Substitutions in a minibinder against a Flavisolibacter receiver domain

The surface covered by this binder consists of a largely hydrophobic helix face, with acidic residues at one end, and a neighbouring loop that leads into another helix. It belongs to a response regulator receiver domain-containing protein from Flavisolibacter. All structures and effects on binding described here are computed, not measured.

Target sequence: MAKILVIDDDPDIRTVLNILLKKQGHLVDTASREEEVFEKITEFQPAIILLDVLLSGADGRMICQQVKANKETSHISVIMFSAHPGAAGKIDSYGADDFISKPVNTDSLISKIQNQLKLSN

Starting binder, 91 residues: MDVFEFILEILFILINMRDSSSGSGSVGRLIKILKKALENVDDREKSRKMIADYRSIIAKFKYENKDDDDDDDKREIERLITELTEAVRKN

On the binder's first helix, Phe4, Leu8, Leu11 and Phe12 cover the target's hydrophobic face around Val16 and Leu20, while Glu9, Ile13 and Asn16 meet the target stretch from Lys102 to Thr106. Binder Ile15, Arg18 and Asp19 lie near target Asp10 and Asp12, and the binder's second helix adds Ile31, Lys35 and Leu38. Each mutant is made from the best binder so far, the incumbent, and compared with it. Substituted residues always belong to the binder.

Mutant 1. Aspartate in place of Glu9, alanine in place of Phe12 and valine in place of Ile15 are predicted to destabilize the complex greatly. No reliable model of the bound state emerges. All three side chains shorten, which may undo Glu9's hydrogen bonds to target Thr106 and vacate the hydrophobic site that Phe12 fills between target Val16 and Val104.

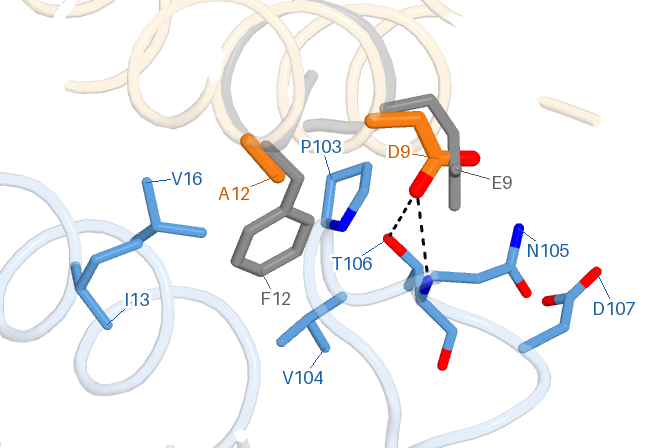
Alanine in place of Phe12 and aspartate in place of Glu9, with old side chains gray, new ones orange and target residues, including Val16, Val104 and Thr106, blue. Here and below, any dashes link polar atoms that lie close in one sampled model; a bond that most other predictions lack is treated as absent in the text.

Mutant 2. With lysine in place of Glu9, glutamate in place of Leu11 and isoleucine in place of Leu38, the prediction is strong destabilization. The binder cannot be placed with confidence. Leu11 ordinarily rests on target Val16, where a carboxylate would probably be costly to bury, although the other substitutions may contribute.

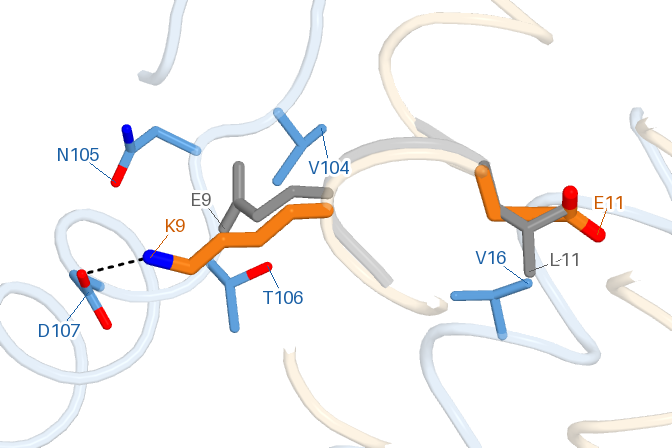
Lysine in place of Glu9 and glutamate in place of Leu11, with target Val16 and Thr106.

Mutant 3. Glutamine in place of Glu9, together with lysine in place of Ser20, is predicted to stabilize the complex. Gln9 keeps the hydrogen bonds to the backbone and side chain of target Thr106 and adds packing against target Asn105 and Thr106. A neutral amide may sit more easily near target Asp107. Position 20 makes no lasting contact, though an indirect effect remains possible. Both substitutions enter the incumbent.

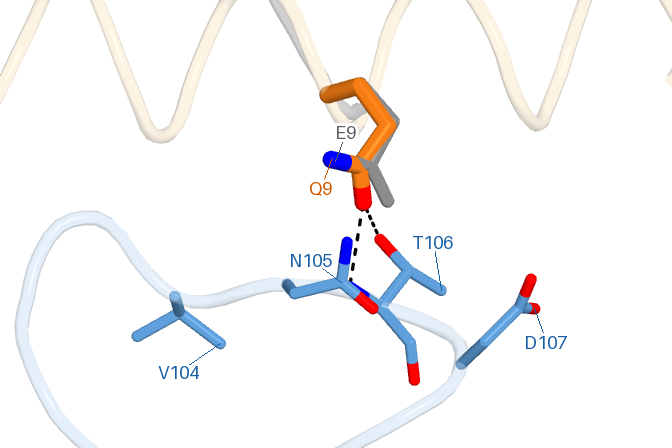
Glutamine in place of Glu9, beside target Asn105, Thr106 and Asp107.

Mutant 4. Methionine in place of Gln9 and valine in place of Leu11 are predicted to destabilize the complex. Met9 loses the hydrogen bonds and only grazes target Thr106, while the shorter Val11 scarcely reaches target Val16. Binder Phe12 also slips off target Leu20. Either substitution could be responsible.

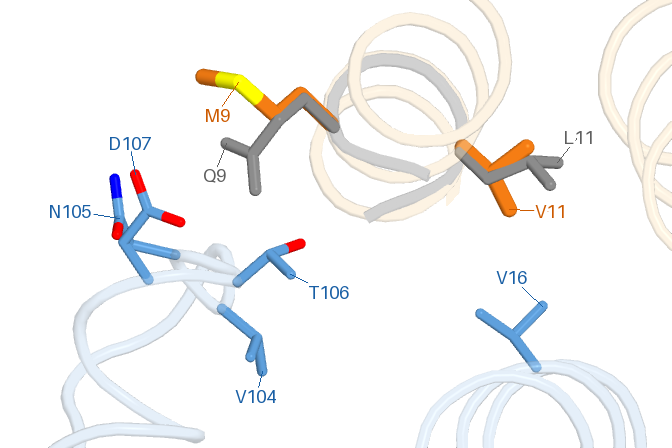
Methionine in place of Gln9 and valine in place of Leu11, with target Val16 and Thr106.

Mutant 5. Aspartate in place of Asn16 and arginine in place of Asp19 leave predicted stability essentially unchanged. Asp16 lies against target Lys102 and Pro103, as the asparagine does. Position 19 seems to trade one repulsion for another, since aspartate is close to target Asp10 and arginine to target Lys102. The incumbent stays.

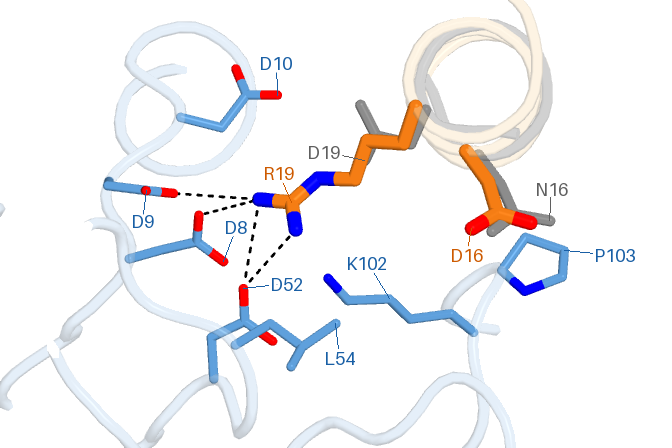
Aspartate in place of Asn16 and arginine in place of Asp19, near target Asp10, Lys102 and Pro103.

Mutant 6. For methionine in place of Leu8 and lysine in place of Glu39, no appreciable change in stability is predicted. Met8 keeps target Leu20 and also reaches target Val16, without evident benefit. Position 39, on the second helix, only brushes target Thr15 and Ile19 with either charge. Neither substitution is kept.

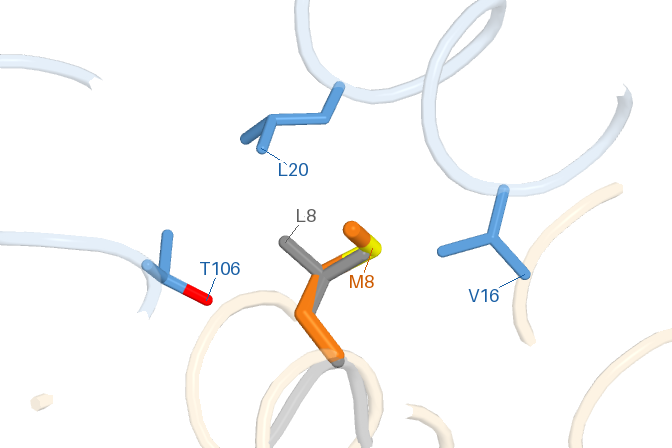
Methionine in place of Leu8, with target Val16, Leu20 and Thr106.

Mutant 7. Pairing methionine in place of Gln9 with threonine in place of Ile15 is predicted to destabilize the complex severely. The hydrogen bonds to target Thr106 disappear again, and binder Thr15 retains target Ile13 but loses target Asp12. Both mutants containing Met9 fare poorly, which suggests that those bonds matter, though neither tests this alone.

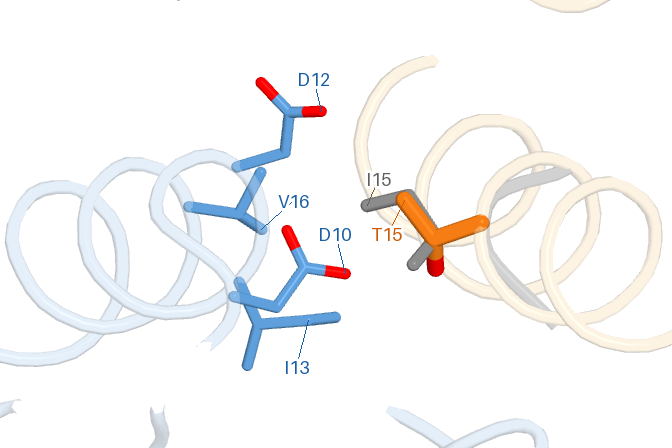
Threonine in place of Ile15, beside target Asp12 and Ile13.

Mutant 8. Tyrosine in place of Phe12 and tyrosine in place of Asn16 bring a large predicted destabilization. Tyr12 loses target Ile13 and Leu20 and gains target Thr106, whereas Tyr16 keeps the asparagine's partners. The added hydroxyl at position 12 may suit its hydrophobic surroundings badly, but bulk at position 16 could also carry a cost.

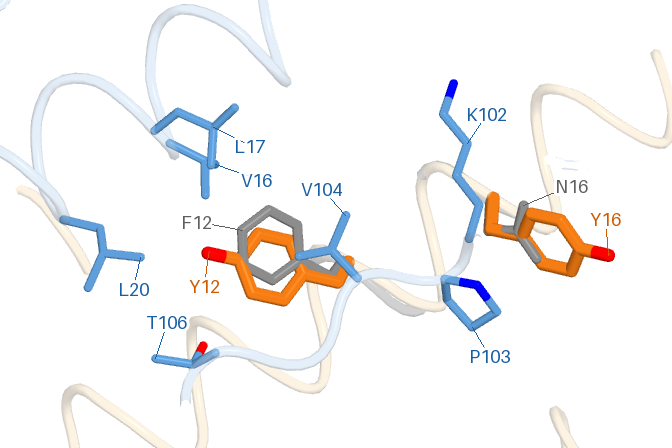
Tyrosine in place of both Phe12 and Asn16, with target Val16, Leu20, Lys102 and Pro103.

Mutant 9. With glutamine in place of Asp19 and leucine in place of Ile31, the complex is predicted to be about as stable as before. Gln19 replaces a like-charge approach with hydrogen bonds to target Asp10 and Lys102, and Leu31 sits more closely against target Asp12. These contacts look favorable and do not explain the neutral result. The incumbent is retained.

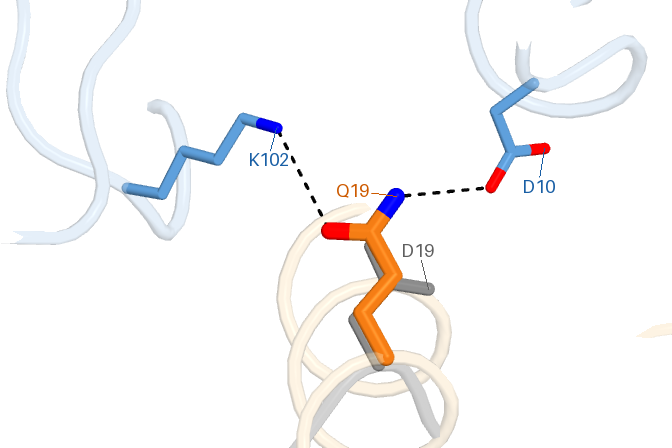
Glutamine in place of Asp19, with target Asp10 and Lys102.

Mutant 10. Serine in place of Asn16 and tyrosine in place of Lys35 are predicted to destabilize the complex. The small serine keeps target Pro103 but loses target Lys102. Tyr35 exchanges the salt bridge to target Asp12 for a hydrogen bond and reaches target Val16, while binder Leu38 leaves target Ile19. The losses apparently outweigh the gains, which include wider packing by binder Leu8.

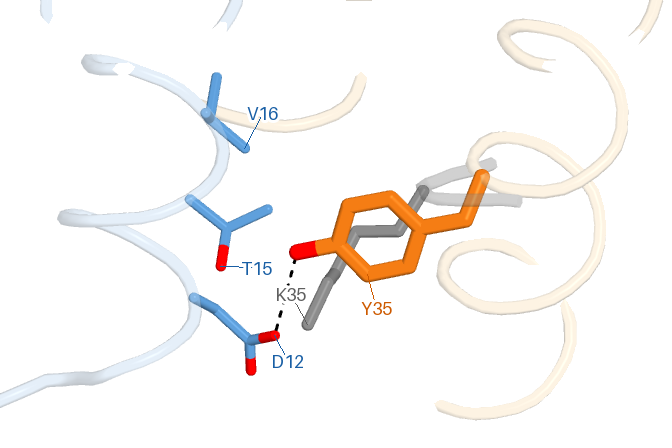
Tyrosine in place of Lys35, with target Asp12, Thr15 and Val16.

Mutant 11. Alanine in place of Phe12, combined with tyrosine in place of Ile15, is predicted to destabilize the complex greatly. The modelled arrangement is too uncertain to interpret. A methyl group presumably cannot fill the space of the phenyl ring, and tyrosine may crowd target Asp12 and Ile13.

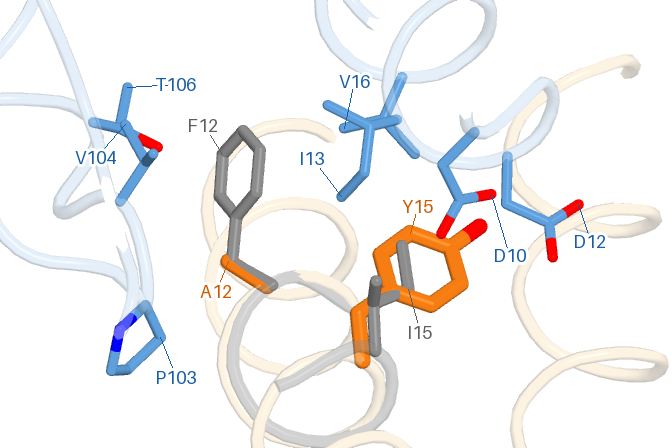
Alanine in place of Phe12 and tyrosine in place of Ile15, near target Asp12, Ile13 and Val104.

Mutant 12. When proline in place of Phe12 accompanies alanine in place of Asp73, strong destabilization is predicted. Pro12 still meets target Val16 and Val104 but gives up target Ile13, Leu17 and Leu20. Proline also lacks the backbone hydrogen bond donor that a helix needs. Position 73, on the fourth helix, loses only a glancing contact with target Pro103 and is the less likely cause.

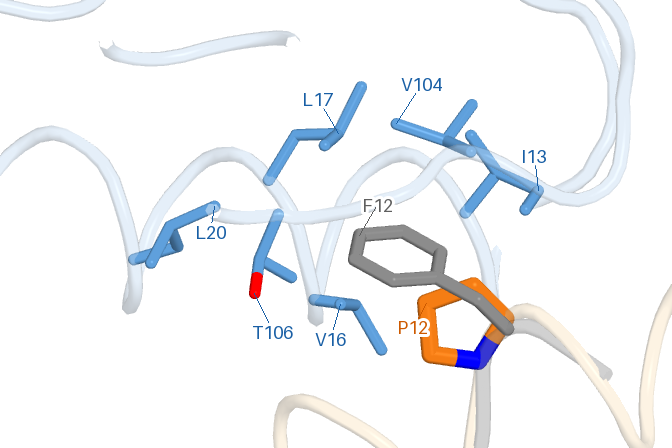
Proline in place of Phe12, among target Ile13, Val16, Leu17, Leu20 and Val104.

Mutant 13. Glycine in place of Leu11 and valine in place of Leu38 are predicted to destabilize the complex severely. Val38 still reaches target Ile19, but Gly11 has no side chain to cover target Val16. Glycine's flexibility may also loosen the helix that carries most of the interface.

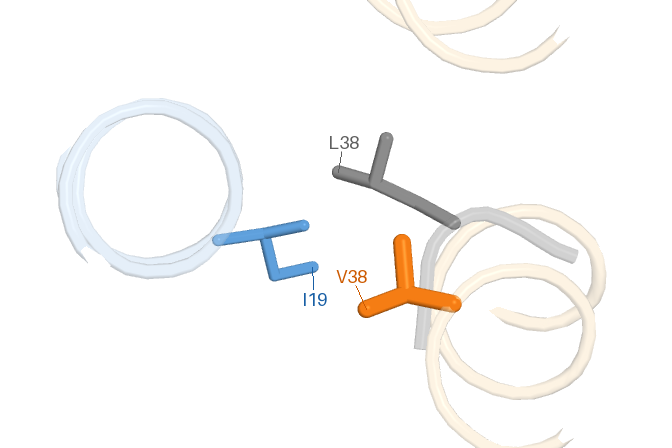
Valine in place of Leu38 beside target Ile19, with the old binder superimposed on the new pose.

Mutant 14. Together, glutamine in place of Phe4, histidine in place of Lys35 and valine in place of Asp73 are predicted to destabilize the complex. Gln4 keeps target Lys23 but loses target Ile19 and Leu20. His35 offers target Asp12 a hydrogen bond instead of a salt bridge, and Val73 has no stable partner. A new salt bridge from binder Asp2 to target Lys23 apparently fails to compensate.

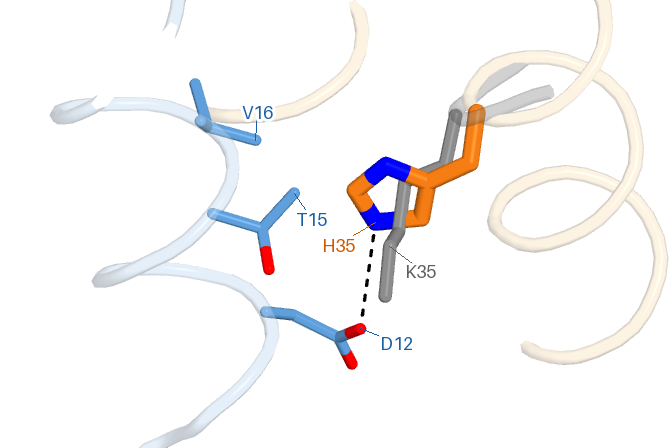
Histidine in place of Lys35, with target Asp12, Thr15 and Val16.

Mutant 15. Methionine in place of Glu5, isoleucine in place of Leu8 and tyrosine in place of Lys35 are predicted to stabilize the complex. Position 5, previously unengaged, now meets target Leu20, and Ile8 adds target Val16 and Thr106. Tyr35 hydrogen bonds to target Asp12 and covers target Thr15 and Val16, while binder Gln9 gains a bond to the backbone of target Val104. Broader hydrophobic coverage is a plausible cause, but mutant 10 shows that Tyr35 does not guarantee a gain. All three substitutions are carried forward.

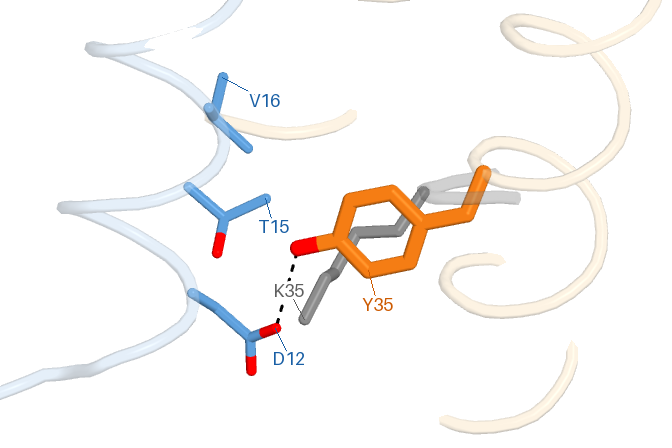
Tyrosine in place of Lys35, beside target Asp12, Thr15 and Val16.

Mutant 16. With tyrosine in place of Phe4 and tryptophan in place of Phe12, a large destabilization is predicted. Tyr4 gains a hydrogen bond to target Gln24, and Trp12 one to target Thr106. However, both rings and binder Met5 lose target Leu20, and Tyr4 also leaves target Ile19. The polar bonds seem a poor exchange for that packing.

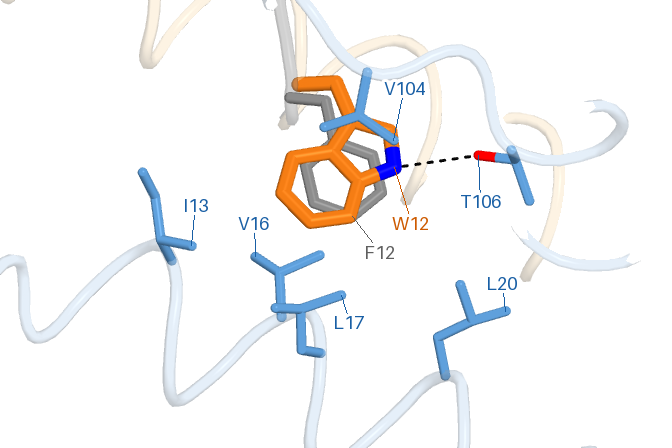
Tryptophan in place of Phe12, among target Val16, Leu20, Val104 and Thr106.

Mutant 17. Asparagine in place of Ile13 and leucine in place of Ile81 are predicted to stabilize the complex. Binder position 13 rests on target Pro103 before and after, and position 81, on the fourth helix, has no persistent contact with the target. The contacts therefore do not explain the gain. This mutant becomes the incumbent.

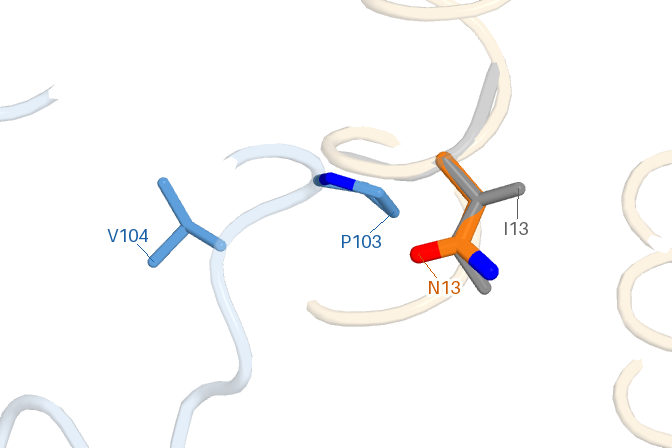
Asparagine in place of Ile13, beside target Pro103 and Val104.

Mutant 18. Glutamine in place of Phe4, with phenylalanine in place of Asn13, is predicted to destabilize the complex greatly. Phe13 keeps the contact with target Pro103. Gln4 hydrogen bonds to target Lys23 but, as in mutant 14, abandons target Ile19 and Leu20. That recurring loss points to position 4, although Phe13 may share the cost.

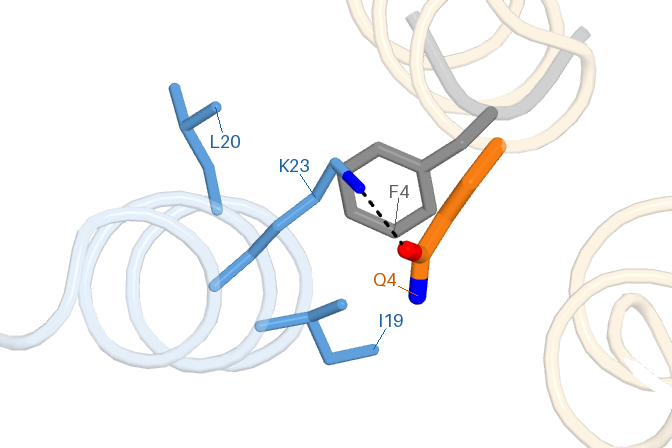
Glutamine in place of Phe4, with target Ile19, Leu20 and Lys23.

The best design is mutant 17, whose complex is modelled with confidence and predicted to be far more stable than the starting one. It carries Met5, Ile8, Gln9, Asn13, Lys20, Tyr35 and Leu81.

Final sequence: MDVFMFIIQILFNLINMRDKSSGSGSVGRLIKILYKALENVDDREKSRKMIADYRSIIAKFKYENKDDDDDDDKREIERLLTELTEAVRKN

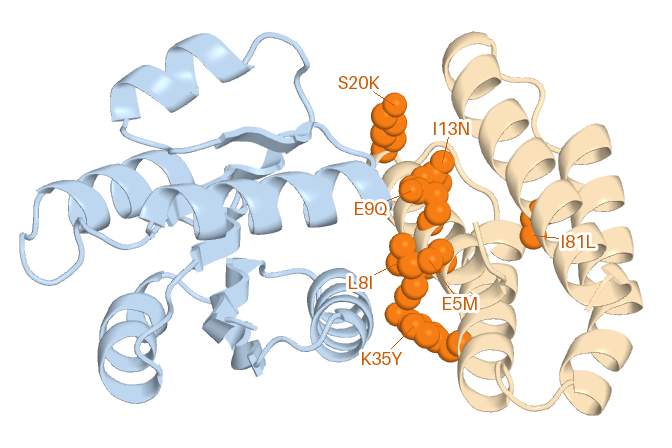
The whole final complex, with the target pale blue, the binder pale orange and side chains that differ from the start as orange spheres.

The predictions favor a binder helix with a continuous hydrophobic face. Binder Phe12 fills the site formed by target Val16, Leu17, Leu20 and Val104, and binder Phe4 covers target Ile19 and Leu20. Sizeable nonpolar side chains at binder positions 5, 8, 11, 15 and 38 complete the packing. Around it they favor polar groups with definite partners: binder Gln9 bonding to target Val104 and Thr106, binder Arg18 pairing with target Asp10 and Asp12, and binder Tyr35, in the company of Met5 and Ile8, bonding to target Asp12. Asparagines at binder positions 13 and 16 suit the target loop around Pro103, while positions 19, 31 and 39 appear tolerant.

Because the substitutions come in groups, these preferences are inferences. On that basis, the predictions argue against replacing either Phe4 or Phe12, even with another aromatic residue, against shortening or charging Leu11 or altering Ile15, against removing the hydrogen bonds at position 9, and against putting proline or glycine into the first helix's contact face.